Mutating a minibinder against a bacterial response regulator

The binder covers a largely hydrophobic stretch of helix on the target, together with a neighboring loop and the start of another helix, with charged side chains around the edges. The target is a response regulator from a Bacillota bacterium, possibly just one domain of it. All structures and binding outcomes here are computed predictions, not measurements.

Target sequence: MNSTCVVIAEDNFVLRRVVVDYLATFGINCIETETAAETWLALKTSPVDVLVLDLILSSDKLMFSTIERMQKDSGLRDIPIIVTSAYSSDALAVADKEGCLKACFFLQKPYDLSQLRYAIIRAVSSSRKPMAPCVG

Starting binder, 79 residues: QELSPEEARRIFRKFARRLRKRYAEYLARKGLPPEPYPREFLFYVRSFYLELAPEEERERVKGMSDEEFAEFLRRFLEQ

Modelled complex:
């Protein structure tokens, strides 16, 4: 079984560590990021299969612009995005003026860790990417 | 996926020990003393335990307070 490469964009150390160590137990390699800039760099420099994106990173700003930027990038627009948030998808839809979340998978915090793992598996299955080693 | 109770315990113990070590390293790096896991930490760790636990344990572990689960986890890792 080839290794899946996932970016975990989450600035809460405790949650990020739990998620990354959990996914490693199932052979899923993670690149950890804490900011939009780090996330963008990871996406441009590594063969990422899935982005797990906390909608609020390092600041009080919602990460809609990062999602929108990915959707416009020819190399990144096919990478599935799992958006995580303490807000419900309905509440976020009100703030999502451009409707960028419609193309994303969604997990409301708190979630069972198995829900995240299955969301990643589902996202990879829908995105048919070559299996490549994940580099951290 | 069918795991024996022994295999499930071994998998969870490896995960939880690694996580404990990394959390302690983080606190030390921040100059903080070892102290209770955050509530969110316990929630997520409990969700993984429940994924692996035999059915007869699940209601008991679900029913634990955060303090009870933290003590359960501490004892689990000392074995």
């Amino acid at each position: 079984m080839n290794s899946t490469c996932v970016v975990i964009a989450e600035d809460n150390f405790v949650l990020r560590r739990v998620v990354v160590d959990y996914l490693a137990t199932f052979g899923i390699n993670c690149i950890e990021t804490e900011t939009a800039a780090e996330t963008w760099l990871a996406l441009k420099t590594s063969p990422v299969d899935v982005l797990v994106l906390d909608l609020i990173l390092s600041s009080d700003k919602l990460m809609f612009s990062t999602i929108e930027r990915m959707q416009k990038d020819s190399g990144l627009r096919d990478i599935p995005i799992i958006v995580t948030s303490a807000y419900s998808s309905d509440a976020l839809a009100v703030a999502d003026k451009e409707g960028c979340l419609k193309a994303c998978f969604f997990l409301q915090k708190p979630y069972d860790l198995s829900q995240l793992r299955y969301a990643i598996i589902r996202a990879v299955s829908s995105s048919r990417k070559p299996m490549a080693p994940c580099v951290g | 996926q069918e795991l024996s109770p022994e295999e499930a315990r071994r998998i969870f113990r490896k995960f939880a020990r690694r996580l404990r070590k990394r959390y302690a390293e983080y606190l030390a790096r921040k100059g903080l003393p070892p102290e209770p896991y955050p509530r969110e930490f316990l929630f997520y760790v409990r969700s993984f335990y429940l994924e692996l636990a035999p059915e007869e344990e699940r209601e008991r572990v679900k029913g634990m307070s955060d303090e009870e689960f933290a003590e359960f986890l501490r004892r689990f890792l000392e074995q």

The binder's first helix lays Phe15, Leu19, Tyr23 and Tyr26 along the target surface running from Phe13 to Tyr22. Its second helix places Phe41 on target Val14, Phe43 and Tyr44 on the loop around target Pro110, and Phe48 and Glu51 beside target Tyr22. Every mutation is in the binder, and each candidate is made from and compared with the running best, initially the starting design.

R22E + F48Y ranks lower than the start. On the first helix, Glu22 replaces a like-charge approach to target Arg17 with a salt bridge, but gives up the arginine's bridge to target Asp21. Tyr48 gains hydrogen bonds to target Asp21 and Thr25 while leaving target Phe26. The new polar contacts may not repay the lost bridge and packing.

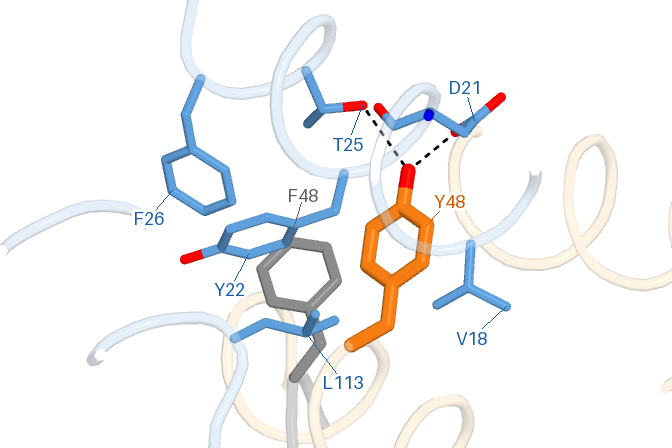
F48Y beside target Asp21, Tyr22, Thr25 and Phe26, with the old side chain gray, the new one orange and target residues blue, as in all close-ups. The close-ups each come from a single predicted structure, whose polar contacts are dashed; the text follows the consensus of the predictions, so the two can differ.

L19Y + F41D is a far poorer predicted binder. Leu19 lies against target Arg17 and Val18, whereas the larger tyrosine reaches only target Val14. Asp41 still touches that valine. A ring may fit the leucine's place badly, although this pair cannot separate the two effects.

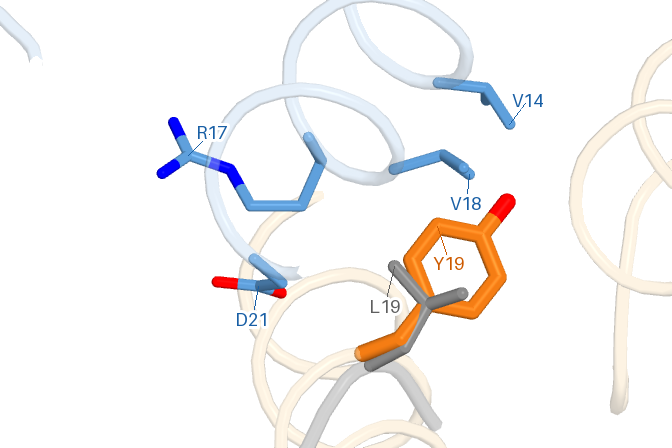
L19Y with target Val14, Arg17 and Val18.

With P38V + F43V, predicted binding is weaker. Binder Pro38, in the connecting loop, only grazes target Val14, and valine there makes no lasting contact. Val43 keeps the contact with target Pro110. A smaller surface against that proline, or a less rigid binder loop, could account for the decline.

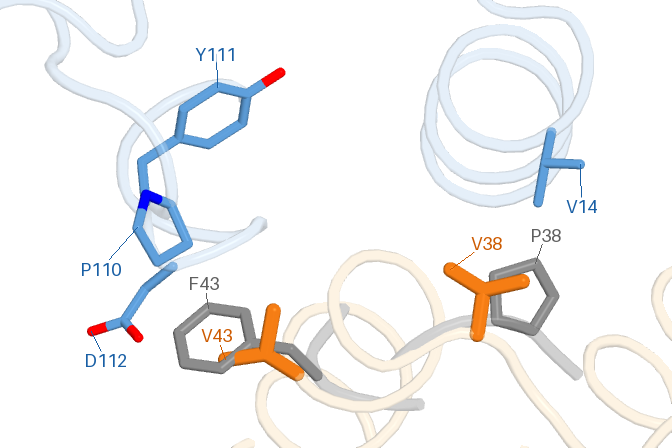
P38V + F43V with target Val14 and Pro110.

L19D + F43I ranks far lower, and no reliable bound arrangement emerges. Aspartate puts a charge where leucine covered target Val18, close to the acidic target Asp21, which is plausibly costly. Isoleucine also removes the ring lying on target Pro110.

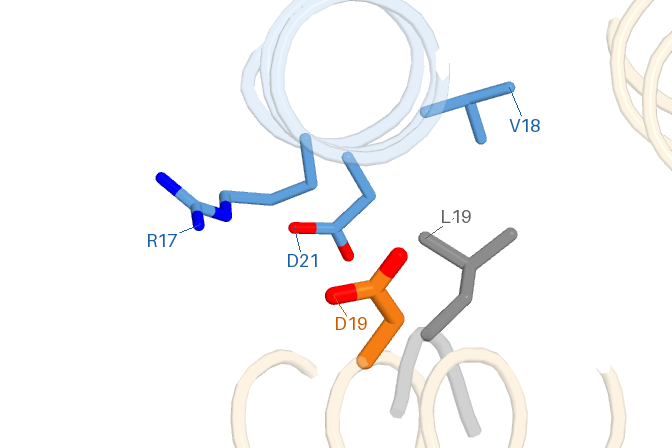
L19D with target Arg17, Val18 and Asp21.

Predicted affinity is lower for R22E + F43R. Glu22 again trades a bridge to target Asp21 for one to target Arg17, and binder Tyr44 again loses target Leu113. Arg43 rests on target Pro110 without forming a salt bridge. Both Glu22 candidates fall behind, suggesting that fixing this apparent charge mismatch offers little.

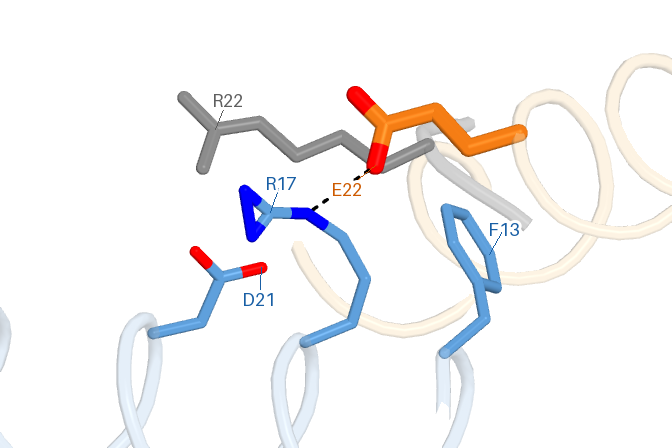
R22E with target Phe13, Arg17 and Asp21.

F15E + S47M gives much weaker predicted binding, with the binder's placement uncertain. Phe15 had covered target Asp21 and Tyr22, so glutamate probably brings repulsion as well as lost packing. On the second helix, methionine cannot reproduce the hydroxyl of Ser47, whose hydrogen bond partner is the backbone of target Leu113.

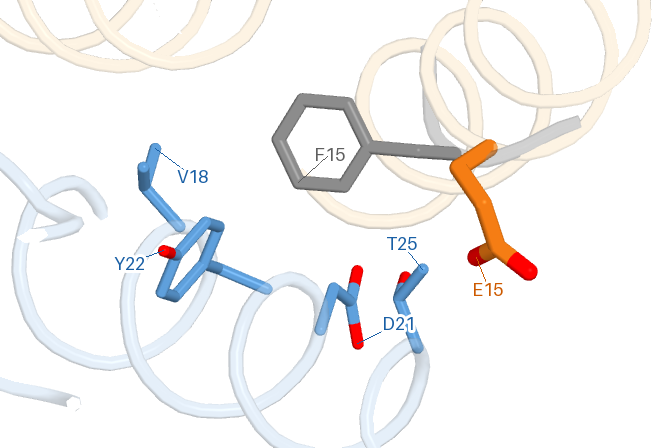
F15E, overlaid on the earlier design's pose, with target Asp21 and Tyr22.

F43S + Y44A is a much poorer predicted binder and has no dependable docked structure. Tyr44 spans target Leu15, Pro110, Tyr111 and Leu113, with Phe43 also on Pro110. Two small side chains probably leave much of this hydrophobic patch uncovered.

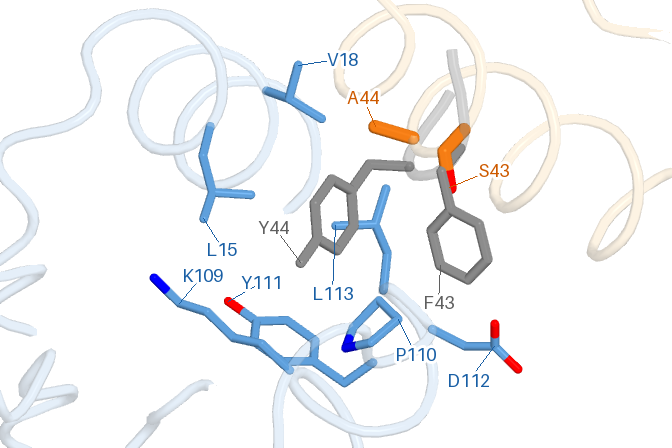
F43S + Y44A with target Leu15, Pro110, Tyr111 and Leu113.

I11F + F15N also ranks far lower, without a trustworthy pose. Ile11, on the first helix, only brushes target Thr25. A ring there does not appear to compensate for replacing the one on target Asp21 and Tyr22 with a small polar amide, and may itself crowd the site.

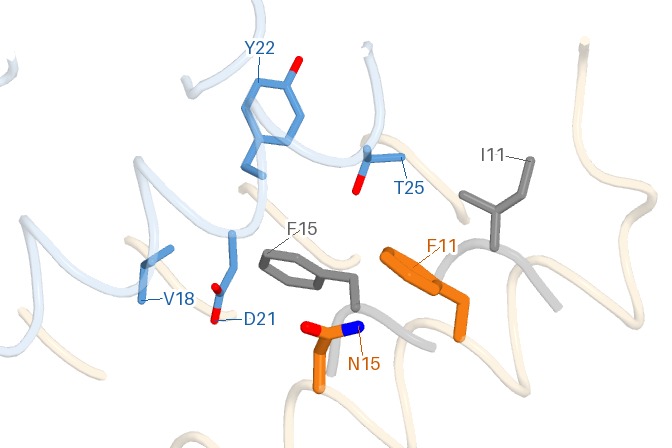
I11F + F15N with target Asp21, Tyr22 and Thr25.

For F15H + Y44M, predicted affinity is much lower and the complex is poorly defined. Histidine retains a ring by target Tyr22, but a smaller, more polar one. Methionine is hydrophobic but lacks the broad face that tyrosine presents to the target loop. Either difference could matter.

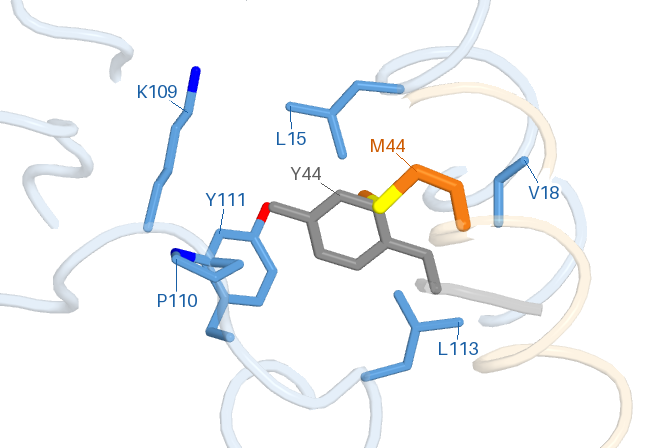
Y44M with target Leu15, Pro110, Tyr111 and Leu113.

Y23K + Y26I ranks far below the running best. Tyr23 covers target Val14, while lysine finds no steady partner. Ile26 still meets target Phe13, as the tyrosine did. The uncovered valine is the likelier cause, though the mutations are not tested separately.

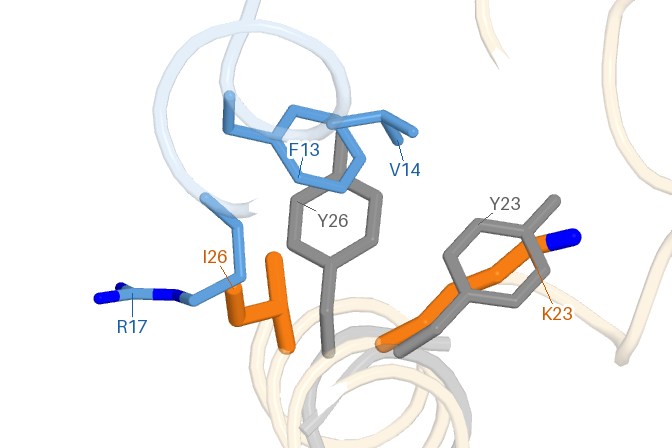
Y23K + Y26I with target Phe13 and Val14.

F41A + F48W is a poorer predicted binder. Ala41 remains against target Val14 with much less surface. Trp48 keeps target Tyr22 and adds target Asp21, Thr25 and Leu113, but loses target Phe26, and several first-helix contacts shift. Touching more residues need not mean fitting better.

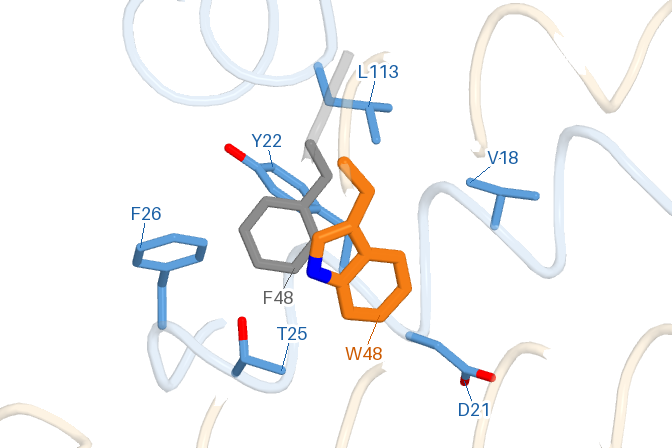
F48W with target Asp21, Tyr22, Thr25, Phe26 and Leu113.

L19I + Y26N leaves predicted binding about the same, and is not kept. Ile19 holds on to target Val18 and exchanges target Arg17 for Asp21, while Asn26 still touches target Phe13. Position 19 seems to accept a similarly sized aliphatic residue, and position 26 seems not to need a ring.

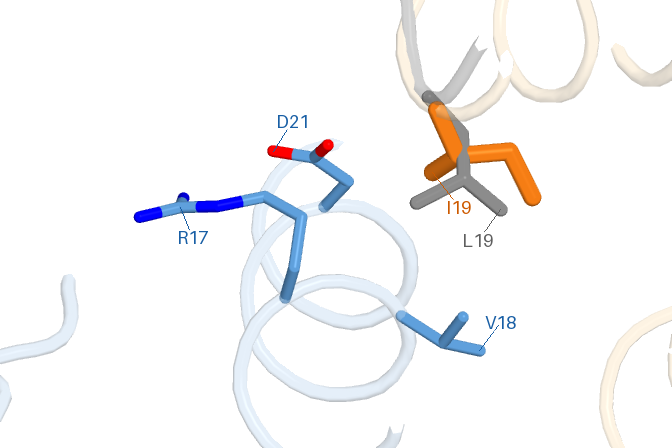
L19I with target Arg17, Val18 and Asp21.

Predicted binding is far weaker with L19D + Y26K, which cannot be placed on the target with confidence. Lysine replaces the ring on target Phe13, and aspartate again replaces the leucine on target Val18. Since both Asp19 candidates behave this way, a charge at that hydrophobic contact is the main suspect.

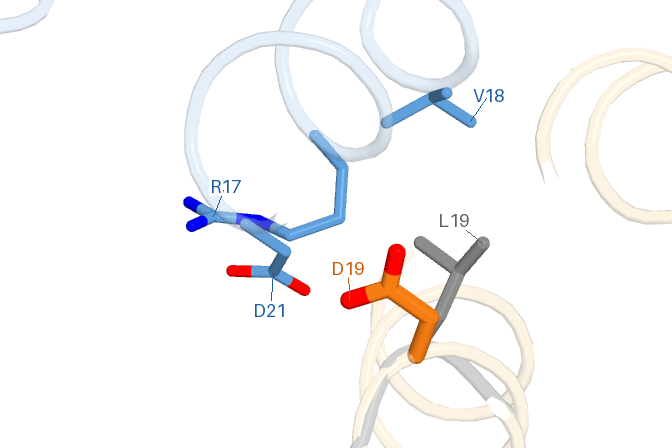
L19D, overlaid on the earlier design's pose, with target Arg17, Val18 and Asp21.

F43L + Y44H ranks much lower. Leu43 stays on target Pro110. His44 loses that proline but keeps target Leu15, Tyr111 and Leu113, adds target Val18, and hydrogen bonds to the backbone of Tyr111. Those contacts alone do not explain so large a drop; perhaps the smaller, more polar ring suits this oily patch poorly.

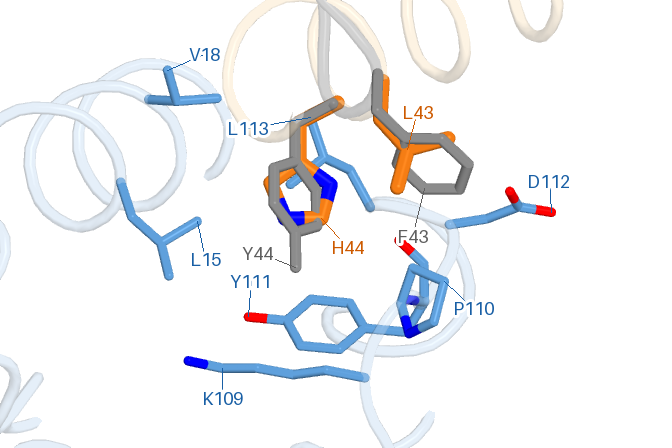
F43L + Y44H with target Leu15, Val18, Pro110 and Tyr111.

Y26H + F43Y is a better predicted binder and becomes the running best. His26 lies on target Phe13 and Tyr43 on target Pro110, just as their predecessors did, so the contacts do not explain the gain. Tyrosine does preserve an aromatic face for the proline while adding a hydroxyl near target Asp112.

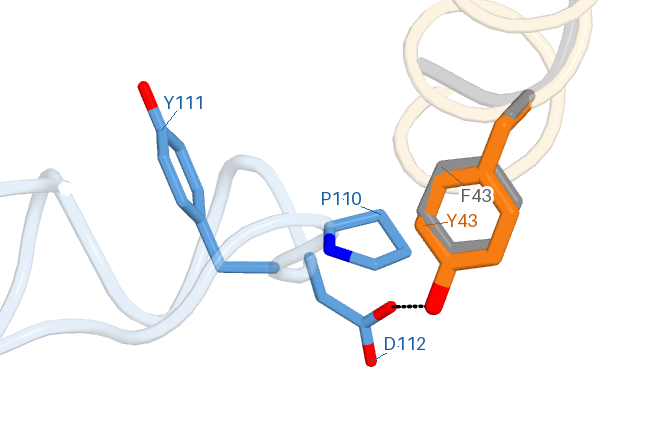
F43Y with target Pro110, Tyr111 and Asp112.

L3F + F41D ranks higher still and is carried forward, along with His26 and Tyr43. Leu3, in the binder's N-terminal loop, has no stable contact, but phenylalanine reaches target Thr25 and Phe26, and binder Gln1 joins it on Phe26. Asp41 keeps target Val14 and adds a hydrogen bond to target Asn12. Binder Phe15 shifts from target Tyr22 to Val18, and Leu19 from target Val18 to Val14. Either mutation may supply the gain. Asp41's presence here also suggests that Tyr19 was the larger problem in their earlier pairing.

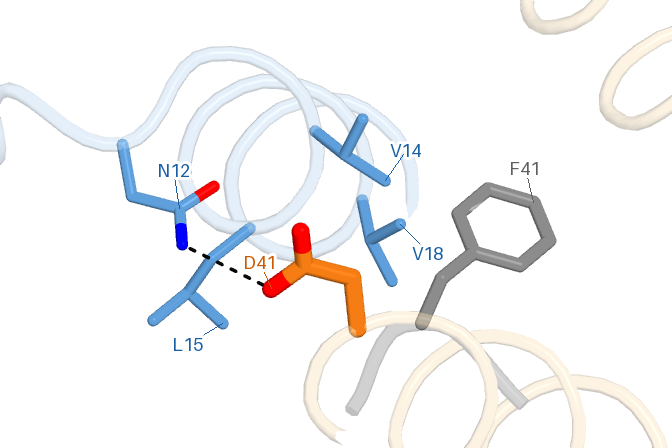
F41D with target Asn12 and Val14.

D41Y + Y44K has much lower predicted affinity than the new running best, and no convincing pose. Tyrosine displaces the aspartate bonded to target Asn12. Lysine brings a charge to where Tyr44 now covers target Leu15, Val18, Pro110 and Tyr111. Given the other results at position 44, losing that ring probably dominates.

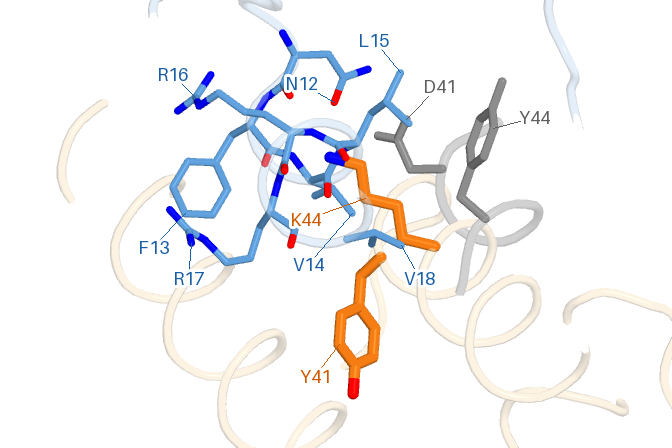
D41Y + Y44K, overlaid on the earlier design's pose, with target Asn12, Val14, Leu15 and Val18.

With Y43E + E51D, the design ranks lower. In the running best, Tyr43 hydrogen bonds to target Asp112; glutamate keeps target Pro110 but loses that bond and sets one acid near another. Asp51 retains the hydrogen bond to target Tyr22 and the salt bridge to target Arg117, but loses target Ser114, presumably because it is shorter.

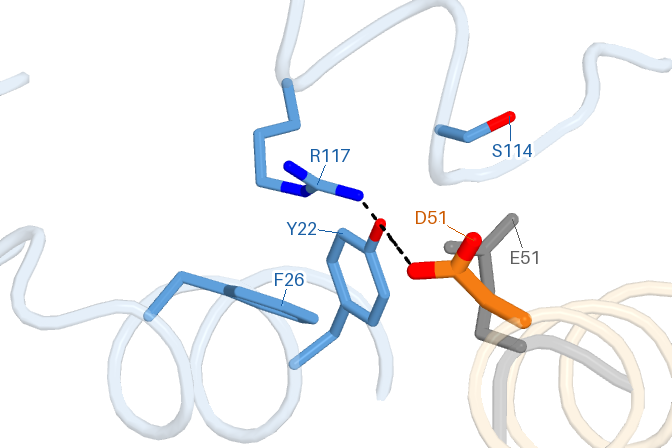
E51D with target Tyr22, Ser114 and Arg117.

H26Y + L50I leaves predicted affinity essentially unchanged, so the running best stays. Either ring at position 26 lies on target Phe13, and neither residue at position 50, on the second helix, steadily touches the target. Since restoring Tyr26 has little apparent cost, Tyr43 is the likelier source of the gain from Y26H + F43Y.

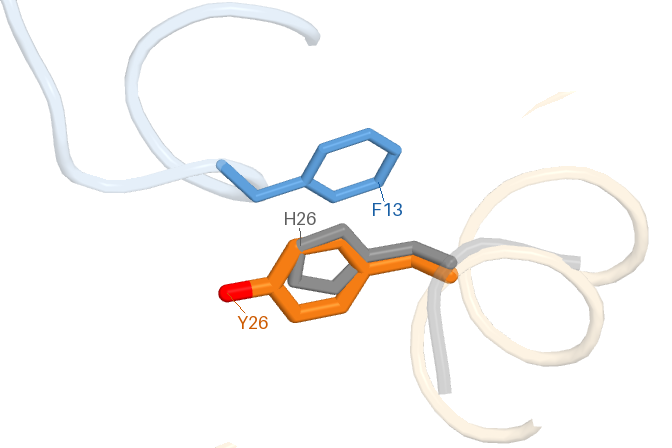
H26Y with target Phe13.

The best design overall carries L3F + Y26H + F41D + F43Y. It ranks far higher than the start, and its interface is predicted with confidence.

Final binder: QEFSPEEARRIFRKFARRLRKRYAEHLARKGLPPEPYPREDLYYVRSFYLELAPEEERERVKGMSDEEFAEFLRRFLEQ

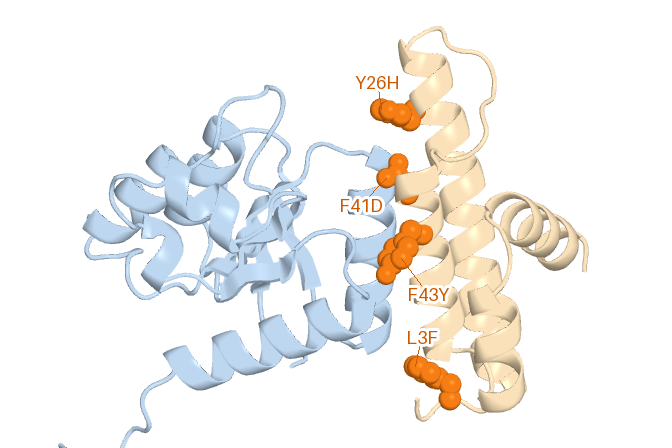
The final complex, with the target pale blue, the binder pale orange and side chains that differ from the start as orange spheres.

The predictions favor a hydrophobic center with well-placed polar groups around it, although paired mutations make each assignment an inference. Binder Tyr44 should cover target Leu15, Val18, Pro110 and Tyr111, with Phe15 and Phe48 on the surface around target Val18, Asp21 and Tyr22. Position 19 suits leucine or isoleucine, and Tyr23 covers target Phe13 and Val14. At the edges, the favored residues are Phe3 on target Thr25 and Phe26, Asp41 by target Asn12, Tyr43 on target Pro110 and Asp112, Ser47 at the backbone of target Leu113, and Glu51 reaching target Tyr22, Ser114 and Arg117. Position 26 tolerates tyrosine, histidine or asparagine.

The predictions argue against charges at binder positions 15, 19, 23 and 44, smaller or more polar replacements for Phe15 and Tyr44, and added bulk at 19 or 48. They also disfavor losing the aromatic ring at 43, or turning Arg22 into glutamate simply to pair it with target Arg17.